Target, a translational machinery protein from the Bacteroidota/Chlorobiota group: MIAGKKMGIWLDHSSAHITIFEAEPAATQDLESTKINHSNDHGSSGNENITNNKDQSKQAEYYKKLAELIKNYDEVLLFGPTDAKLELCNVLKADHHFDNIKIDVLSTDKMTENQEHAFVAAHFSK

Starting design, a 65-residue minibinder: HLSPVALELVYFFAAAYARNGGSREIYEMMVRYVRAEGVTERQLEEAKRLFFRRYRELMEERRAQ

Backbone model:
């Protein structure tokens, strides 16, 4: 019961970099990372939001993909340089399926993959 | 005496600290990171000094703009 799954997501409006934090026996943390790119591939029902000015449907699809991953975790840190982390947080808060997931949000600059891993590990190593 | 890599991350944490209005959690993240590098207590105190010095520089830059 104590060992919840924890995930950090660095994101902007174009991409998300996912770092999975799994606590080892108390002293060591393992990290796995995954990248999700915000693609122009529009797999909706064959019509056309493709030509939408600034693409709320594409952003909604991007955030929906991230939300599906988040469902499997007990704690999530959202971080990054743009408002994408806040927009995603609002999407999750609007959906009661996420009410039991602890979500933290921190503003950060763009960072390297190693910096992303260090940030996530430091956040969850408590 | 901090390594260049550790120093870069200390400065990165200070920038995040400034962006988040002086978050205690971000300071504690910096401390946890530096300790995980296996540094001496002297090096940890140096990291803390550099963290707050960098934070003050960033806040002064904001006010000058």
């Amino acid at each position: 019961m104590i060992a919840g799954k924890k995930m950090g997501i660095w994101l902007d409006h174009s991409s998300a970099h996912i770092t999975i934090f799994e606590a080892e026996p108390a002293a060591t943390q393992d990290l796995e990372s995954t990248k999700i790119n915000h693609s122009n591939d529009h797999g909706s029902s064959g019509n056309e939001n493709i030509t939408n000015n600034k693409d709320q449907s594409k952003q909604a699809e991007y955030y929906k993909k991230l939300a599906e991953l988040i469902k499997n975790y007990d704690e999530v840190l959202l971080f990054g340089p743009t408002d994408a982390k806040l927009e995603l947080c609002n999407v999750l808060k609007a959906d009661h399926h996420f009410d039991n997931i602890k979500i933290d949000v921190l503003s950060t600059d763009k960072m390297t993959e190693n910096q992303e891993h260090a940030f996530v590990a430091a956040h969850f190593s408590k | 005496h901090l390594s260049p890599v550790a120093l870069e991350l200390v400065y990165f944490f200070a920038a995040a600290y400034a962006r988040n209005g002086g978050s205690r959690e971000i300071y504690e993240m910096m401390v946890r990171y530096v300790r995980a590098e296996g540094v001496t207590e002297r090096q940890l105190e140096e990291a803390k000094r550099l963290f707050f010095r960098r934070y003050r520089e960033l806040m002064e830059e904001r006010r000058a703009q």

The target site combined a strand and adjoining loop (L106 to M111) with a helix face (N114 to H123) centered on F119, flanked by P81, S125 and K126. The binder met it with helix 1, including F12, F13, R19 and N20, and helix 2, including E25, I26, M29, R32 and Y33. Throughout, residues numbered 80 or higher are the target's and the rest are the binder's. All structures and outcomes were computed, and none was measured experimentally.

## Variant 1: F12Y+I26K+M29Y

F12 lay against target M111 and F119, I26 against L106, and M29 against F119, A122 and H123. The variant scored far below the start, and no reliable binding pose emerged. Adding polar groups to a largely hydrophobic patch was probably costly, though no single substitution could be blamed.

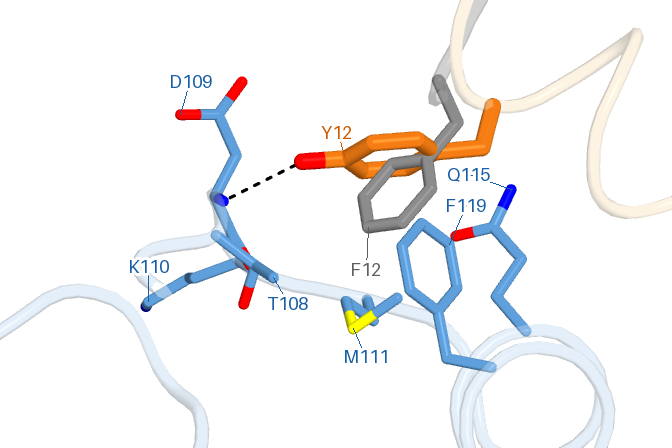
F12Y near target M111, Q115 and F119, with the old side chain gray, the new one orange and target residues blue. In every panel, a dashed line is a polar contact in that particular model; the discussion ignores those that don't recur across predictions.

## Variant 2: A16Q+R19S+N20Q

A16 grazed target S107, T108 and F119. R19 hydrogen-bonded to S107 and the P81 backbone and formed a salt bridge with D109, while N20 bonded to the S107 backbone. The calculation strongly disfavored the variant and could not place it with confidence. The likely cause was disruption of the polar contacts along the strand and loop.

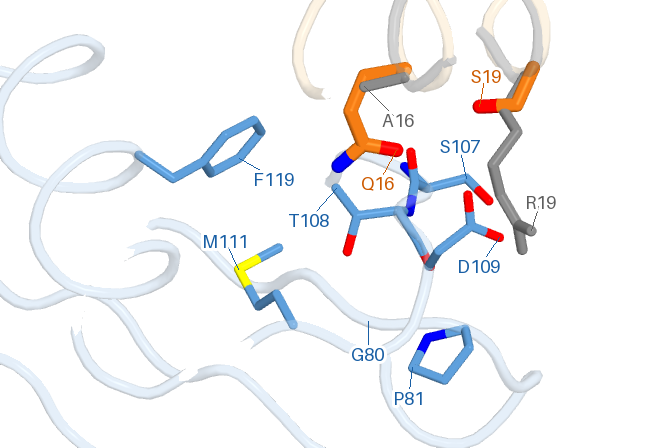
R19S and A16Q, overlaid on the earlier design's pose, near target P81, S107 and D109.

## Variant 3: M29S

M29 rested on F119, A122 and H123 of the target helix. With serine there, the design scored far below the start and had no dependable pose. Serine is presumably too short and polar to cover the surface that methionine reached.

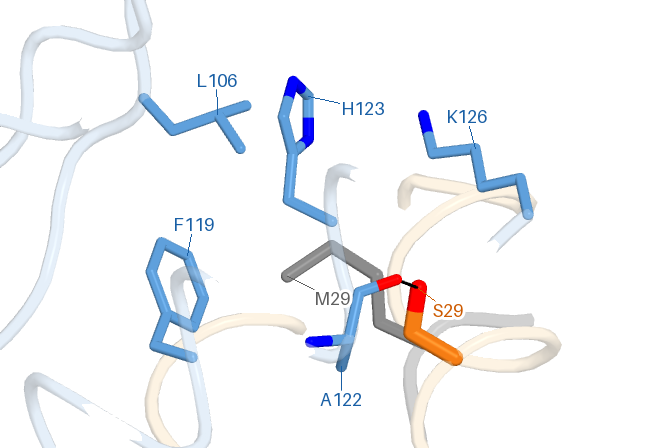
M29S beside target L106, F119, A122 and H123.

## Variant 4: Y33A

Y33, on helix 2, leaned on target A118. The calculation favored alanine, and this became the best design so far. A33 only brushed A122, and binder L9 lost its packing against Q115. Lost contacts do not explain a gain, but the bulky ring may have crowded the target helix.

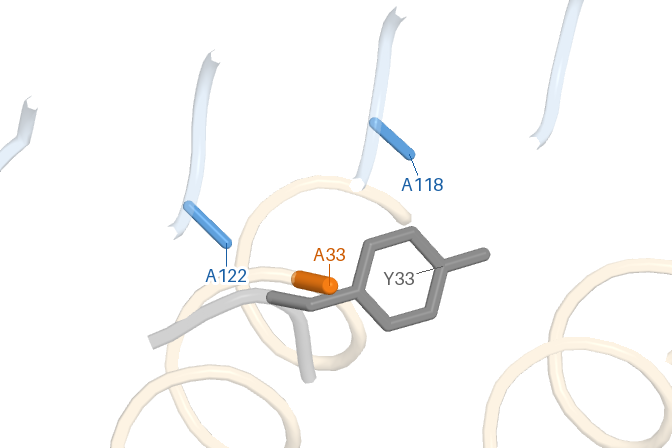
Y33A opposite target A118 and A122.

## Variant 5: E8S

E8, on helix 1, made glancing contact with target Q115. The variant scored about level with the best design so far and was not kept. S8 hydrogen-bonded to Q115, but a bond at the interface rim competes with water and may add little.

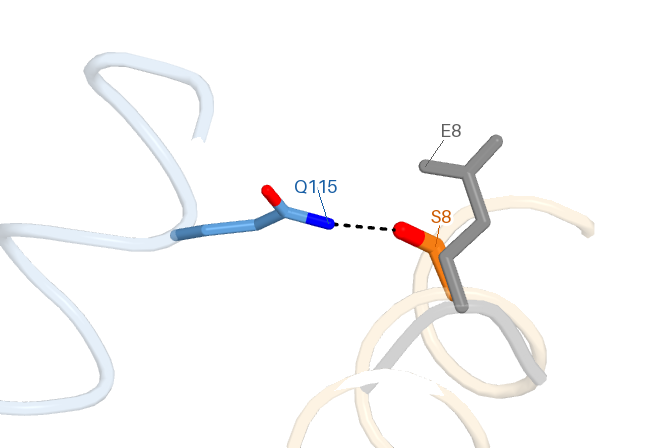
E8S next to target Q115.

## Variant 6: E8D+N20L

E8 skimmed target Q115, while N20 sat against S107 and bonded to its backbone. This pair was strongly disfavored, and its pose was uncertain. Leucine's side chain cannot hydrogen-bond, making N20L the likelier cause, although it was not tested alone.

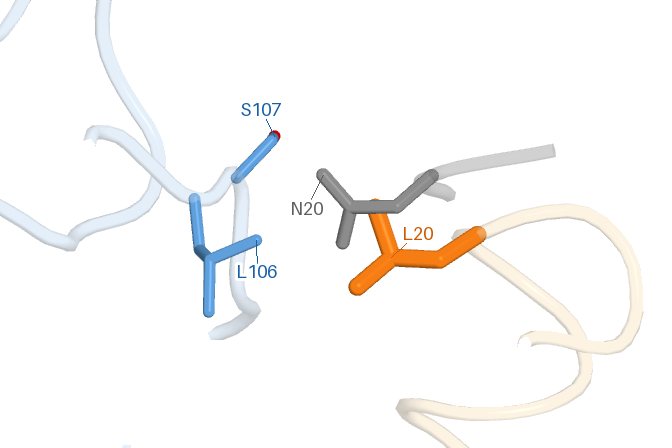
N20L beside target L106 and S107.

## Variant 7: N20Q

The N20 amide bonded to the target backbone at S107. Glutamine scored far below the best design so far, with no trustworthy placement. It carries the same amide one carbon farther out, so the contact appeared to need a precise reach as well as polarity. This substitution could have sufficed to sink variant 2.

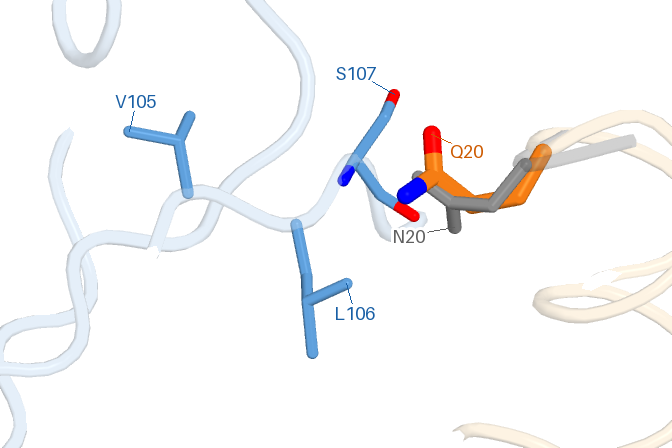
N20Q along target V105, L106 and S107.

## Variant 8: R19Y+R32L+A33L

R19 engaged target P81 and S107 to D109. R32 bonded to the A122 backbone and lay along S125 and K126, and A33 grazed A122. The calculation strongly disfavored the combination.

Y19 still touched S107 and T108, L32 met A122 and S125, L33 met A118 and A122, and N20 gained contact with L106. However, both arginines' hydrogen bonds and the D109 salt bridge were gone, suggesting that nonpolar packing could not replace them.

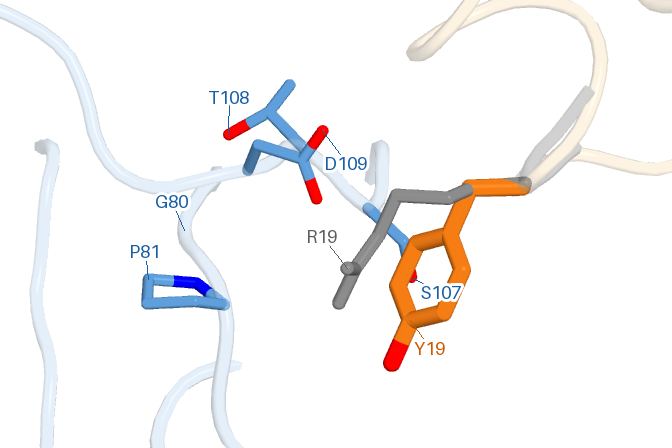
R19Y near target P81, S107, T108 and D109.

## Variant 9: A16E+A33L

Both alanines made only light contact, A16 with target S107, T108 and F119, and A33 with A122. Enlarging them gave a variant that scored far below the best design so far. Its pose was unresolved. Glutamate may have been repelled by nearby D109, or leucine may have restored crowding at position 33.

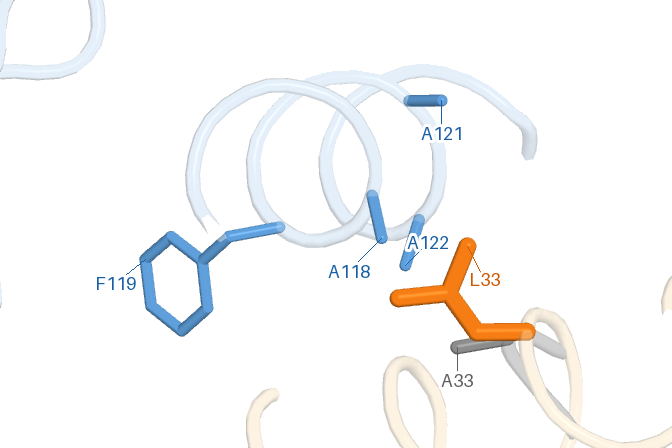
A33L, overlaid on the earlier design's pose, opposite target A118 and A122.

## Variant 10: N20L+I26L

N20 and I26 met the target strand at S107 and L106, respectively. The two leucines were heavily disfavored, and no convincing complex was predicted. Losing the N20 backbone bond was again a plausible cause, though altered branching at position 26 could have contributed.

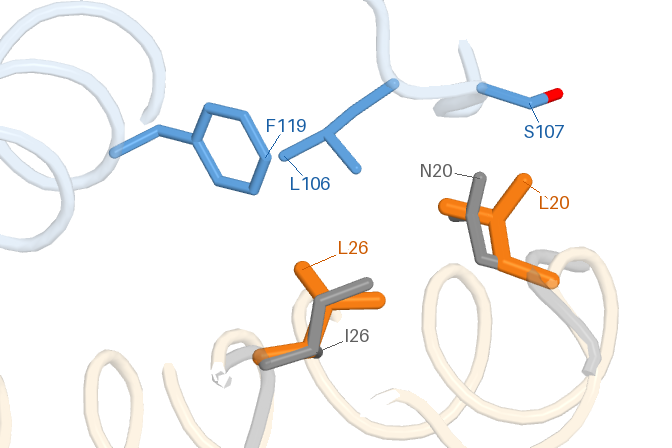
N20L and I26L, overlaid on the earlier design's pose, near target L106, S107 and F119.

## Variant 11: R19L+M29L

R19 paired with target D109, and M29 nestled among L106, F119, A122 and H123. The variant scored far below the best design so far and could not be placed reliably. Leucine lacks arginine's charge and methionine's flexible reach, and either loss might have mattered.

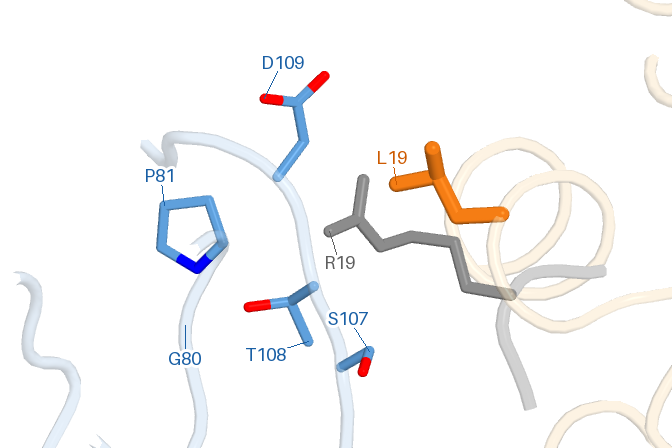
R19L near target P81, S107 and D109.

## Variant 12: N20I+M29W

N20 held the target S107 backbone, while M29 spanned L106 and the target helix. The calculation strongly disfavored these substitutions and left the pose in doubt. Isoleucine removed the bonding amide, and tryptophan may have been too large, but their effects were not separated.

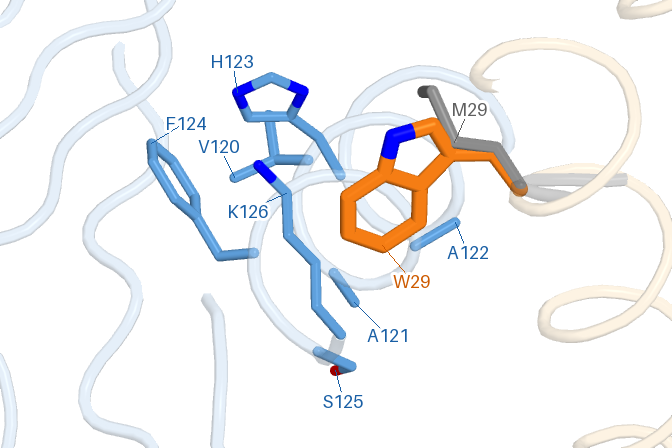
M29W, overlaid on the earlier design's pose, near target A122, H123 and K126.

## Variant 13: L9R+R19K

L9 scarcely reached target A118. R19 bonded to P81 and S107 and paired with D109. The variant scored far above the best design so far and replaced it, carrying Y33A along.

R9 hydrogen-bonded to N114 and lay against A118. K19 kept the salt bridge and the packing along S107 to D109 but lost the bonds to P81 and S107. The new contacts pointed to L9R as the likelier contributor, its long stem and polar tip suiting this end of the target helix, though it was not isolated.

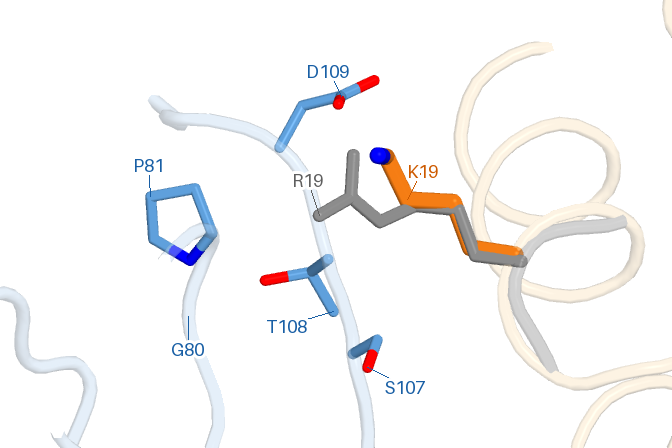
R19K near target P81, S107, T108 and D109.

## Variant 14: E8D+A16Q

E8 now both touched and hydrogen-bonded to target Q115, while A16 skimmed S107, T108 and F119. The calculation showed no clear preference, and the variant was set aside. D8 kept the Q115 bond. Q16 met T108 and bonded to the D109 backbone, but K19 lost its packing on D109, so gains and losses may have canceled.

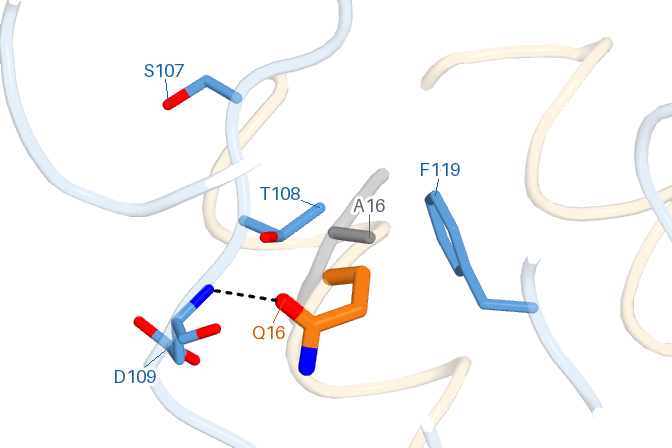
A16Q beside target S107, T108, D109 and F119.

## Variant 15: R9I+F12M+A16K

R9 engaged target N114 and A118, F12 covered M111, Q115 and F119, and A16 grazed S107, T108 and F119. The triple substitution was strongly disfavored, with no credible pose. Loss of the N114 bond, loss of the aromatic ring and a new charge near F119 were all possible causes.

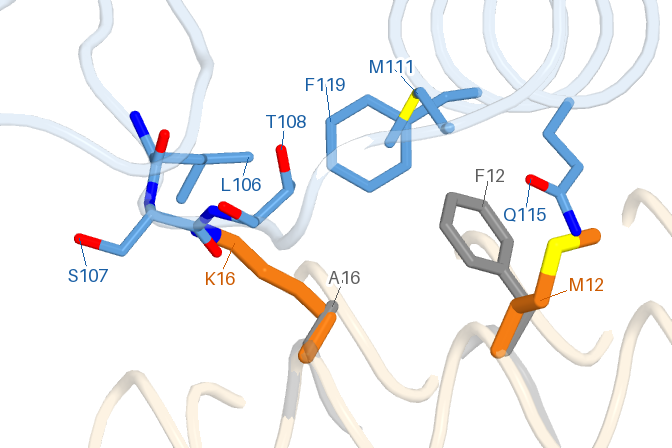
F12M and A16K, overlaid on the earlier design's pose, near target T108, M111 and F119.

## Variant 16: F12V+N20T

F12 lay across target M111, Q115 and F119, and N20 touched L106 and bonded to the S107 backbone. This variant scored far below the best design so far. V12 retained only Q115, and T20 brushed the strand without bonding. Although A16 gained packing against F119, both new side chains seemed too short to do their predecessors' work.

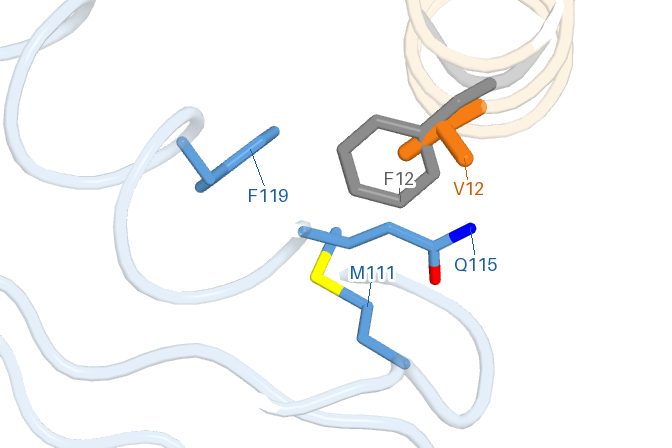
F12V opposite target M111, Q115 and F119.

## Variant 17: E8D+A18L+K19R

E8 bonded to target Q115, A18 had no persistent target contact, and K19 paired with D109. The calculation favored the variant, and all three substitutions joined L9R and Y33A in the best design so far.

D8 kept the Q115 contacts, and L18 made no stable contact. R19 retained the salt bridge and added bonds to S107 and the P81 and T108 backbones, despite approaching the positive K85. I26 also gained contact with F119. Arginine's extra hydrogen-bond donors offered a plausible explanation, but the other substitutions may have shared in the gain.

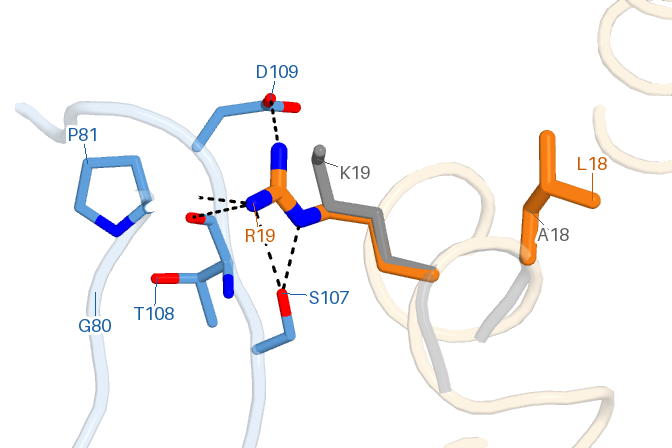
K19R and A18L, with target P81, S107, T108 and D109.

## Variant 18: F13I

F13 rested against target F119. Isoleucine scored about the same and was not carried forward. I13 hardly reached F119, and the R9–N114 and R19–T108 bonds and I26–F119 packing were lost. New packing of A16 on F119 and N20 on L106 may have compensated.

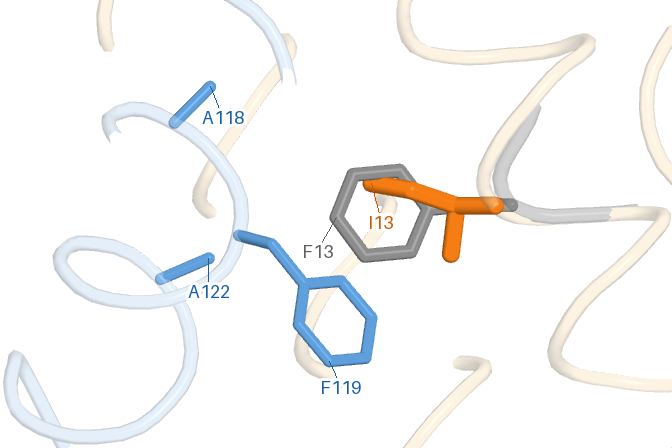
F13I near target A118, F119 and A122.

## Overall best design

Variant 17 was the overall best and scored far above the start, with a confidently predicted interface. Position 19 had returned to arginine, leaving E8D+L9R+A18L+Y33A as the net change.

Final sequence: HLSPVALDRVYFFAAAYLRNGGSREIYEMMVRAVRAEGVTERQLEEAKRLFFRRYRELMEERRAQ

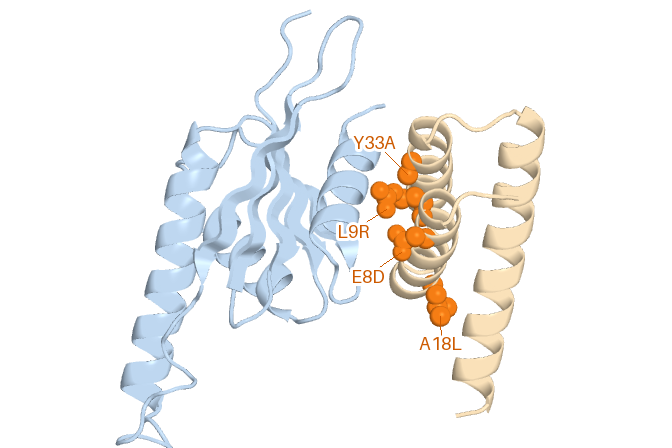
The final complex, with the target pale blue, the binder pale orange and side chains that differ from the start as orange spheres.

## What the predictions favored

The predictions favored a hydrophobic center, with binder F12, I26 and M29 covering target L106, M111, F119 and A122. The case for a long nonpolar side chain was clearest at position 29, where serine alone was strongly disfavored. Replacements of F12 and I26 fared badly too, but only in combinations. Position 13 accepted isoleucine as well as phenylalanine.

Along the target strand and loop, the calculation preferred asparagine at position 20, bonding to the S107 backbone, and a positive residue at 19, pairing with D109. Along the target helix, it favored alanine over tyrosine at 33, and the best design had arginine at 9 reaching N114 and at 32 reaching the A122 backbone. E25 bonded to H123 but was never varied. Position 8 tolerated several polar residues, and 16 accommodated glutamine alongside E8D.

The predictions argued against replacing N20, even with glutamine, and against a short polar residue at 29. Less directly, they argued against removing the charge at 19, adding a charge at 16 or 26, and shrinking F12.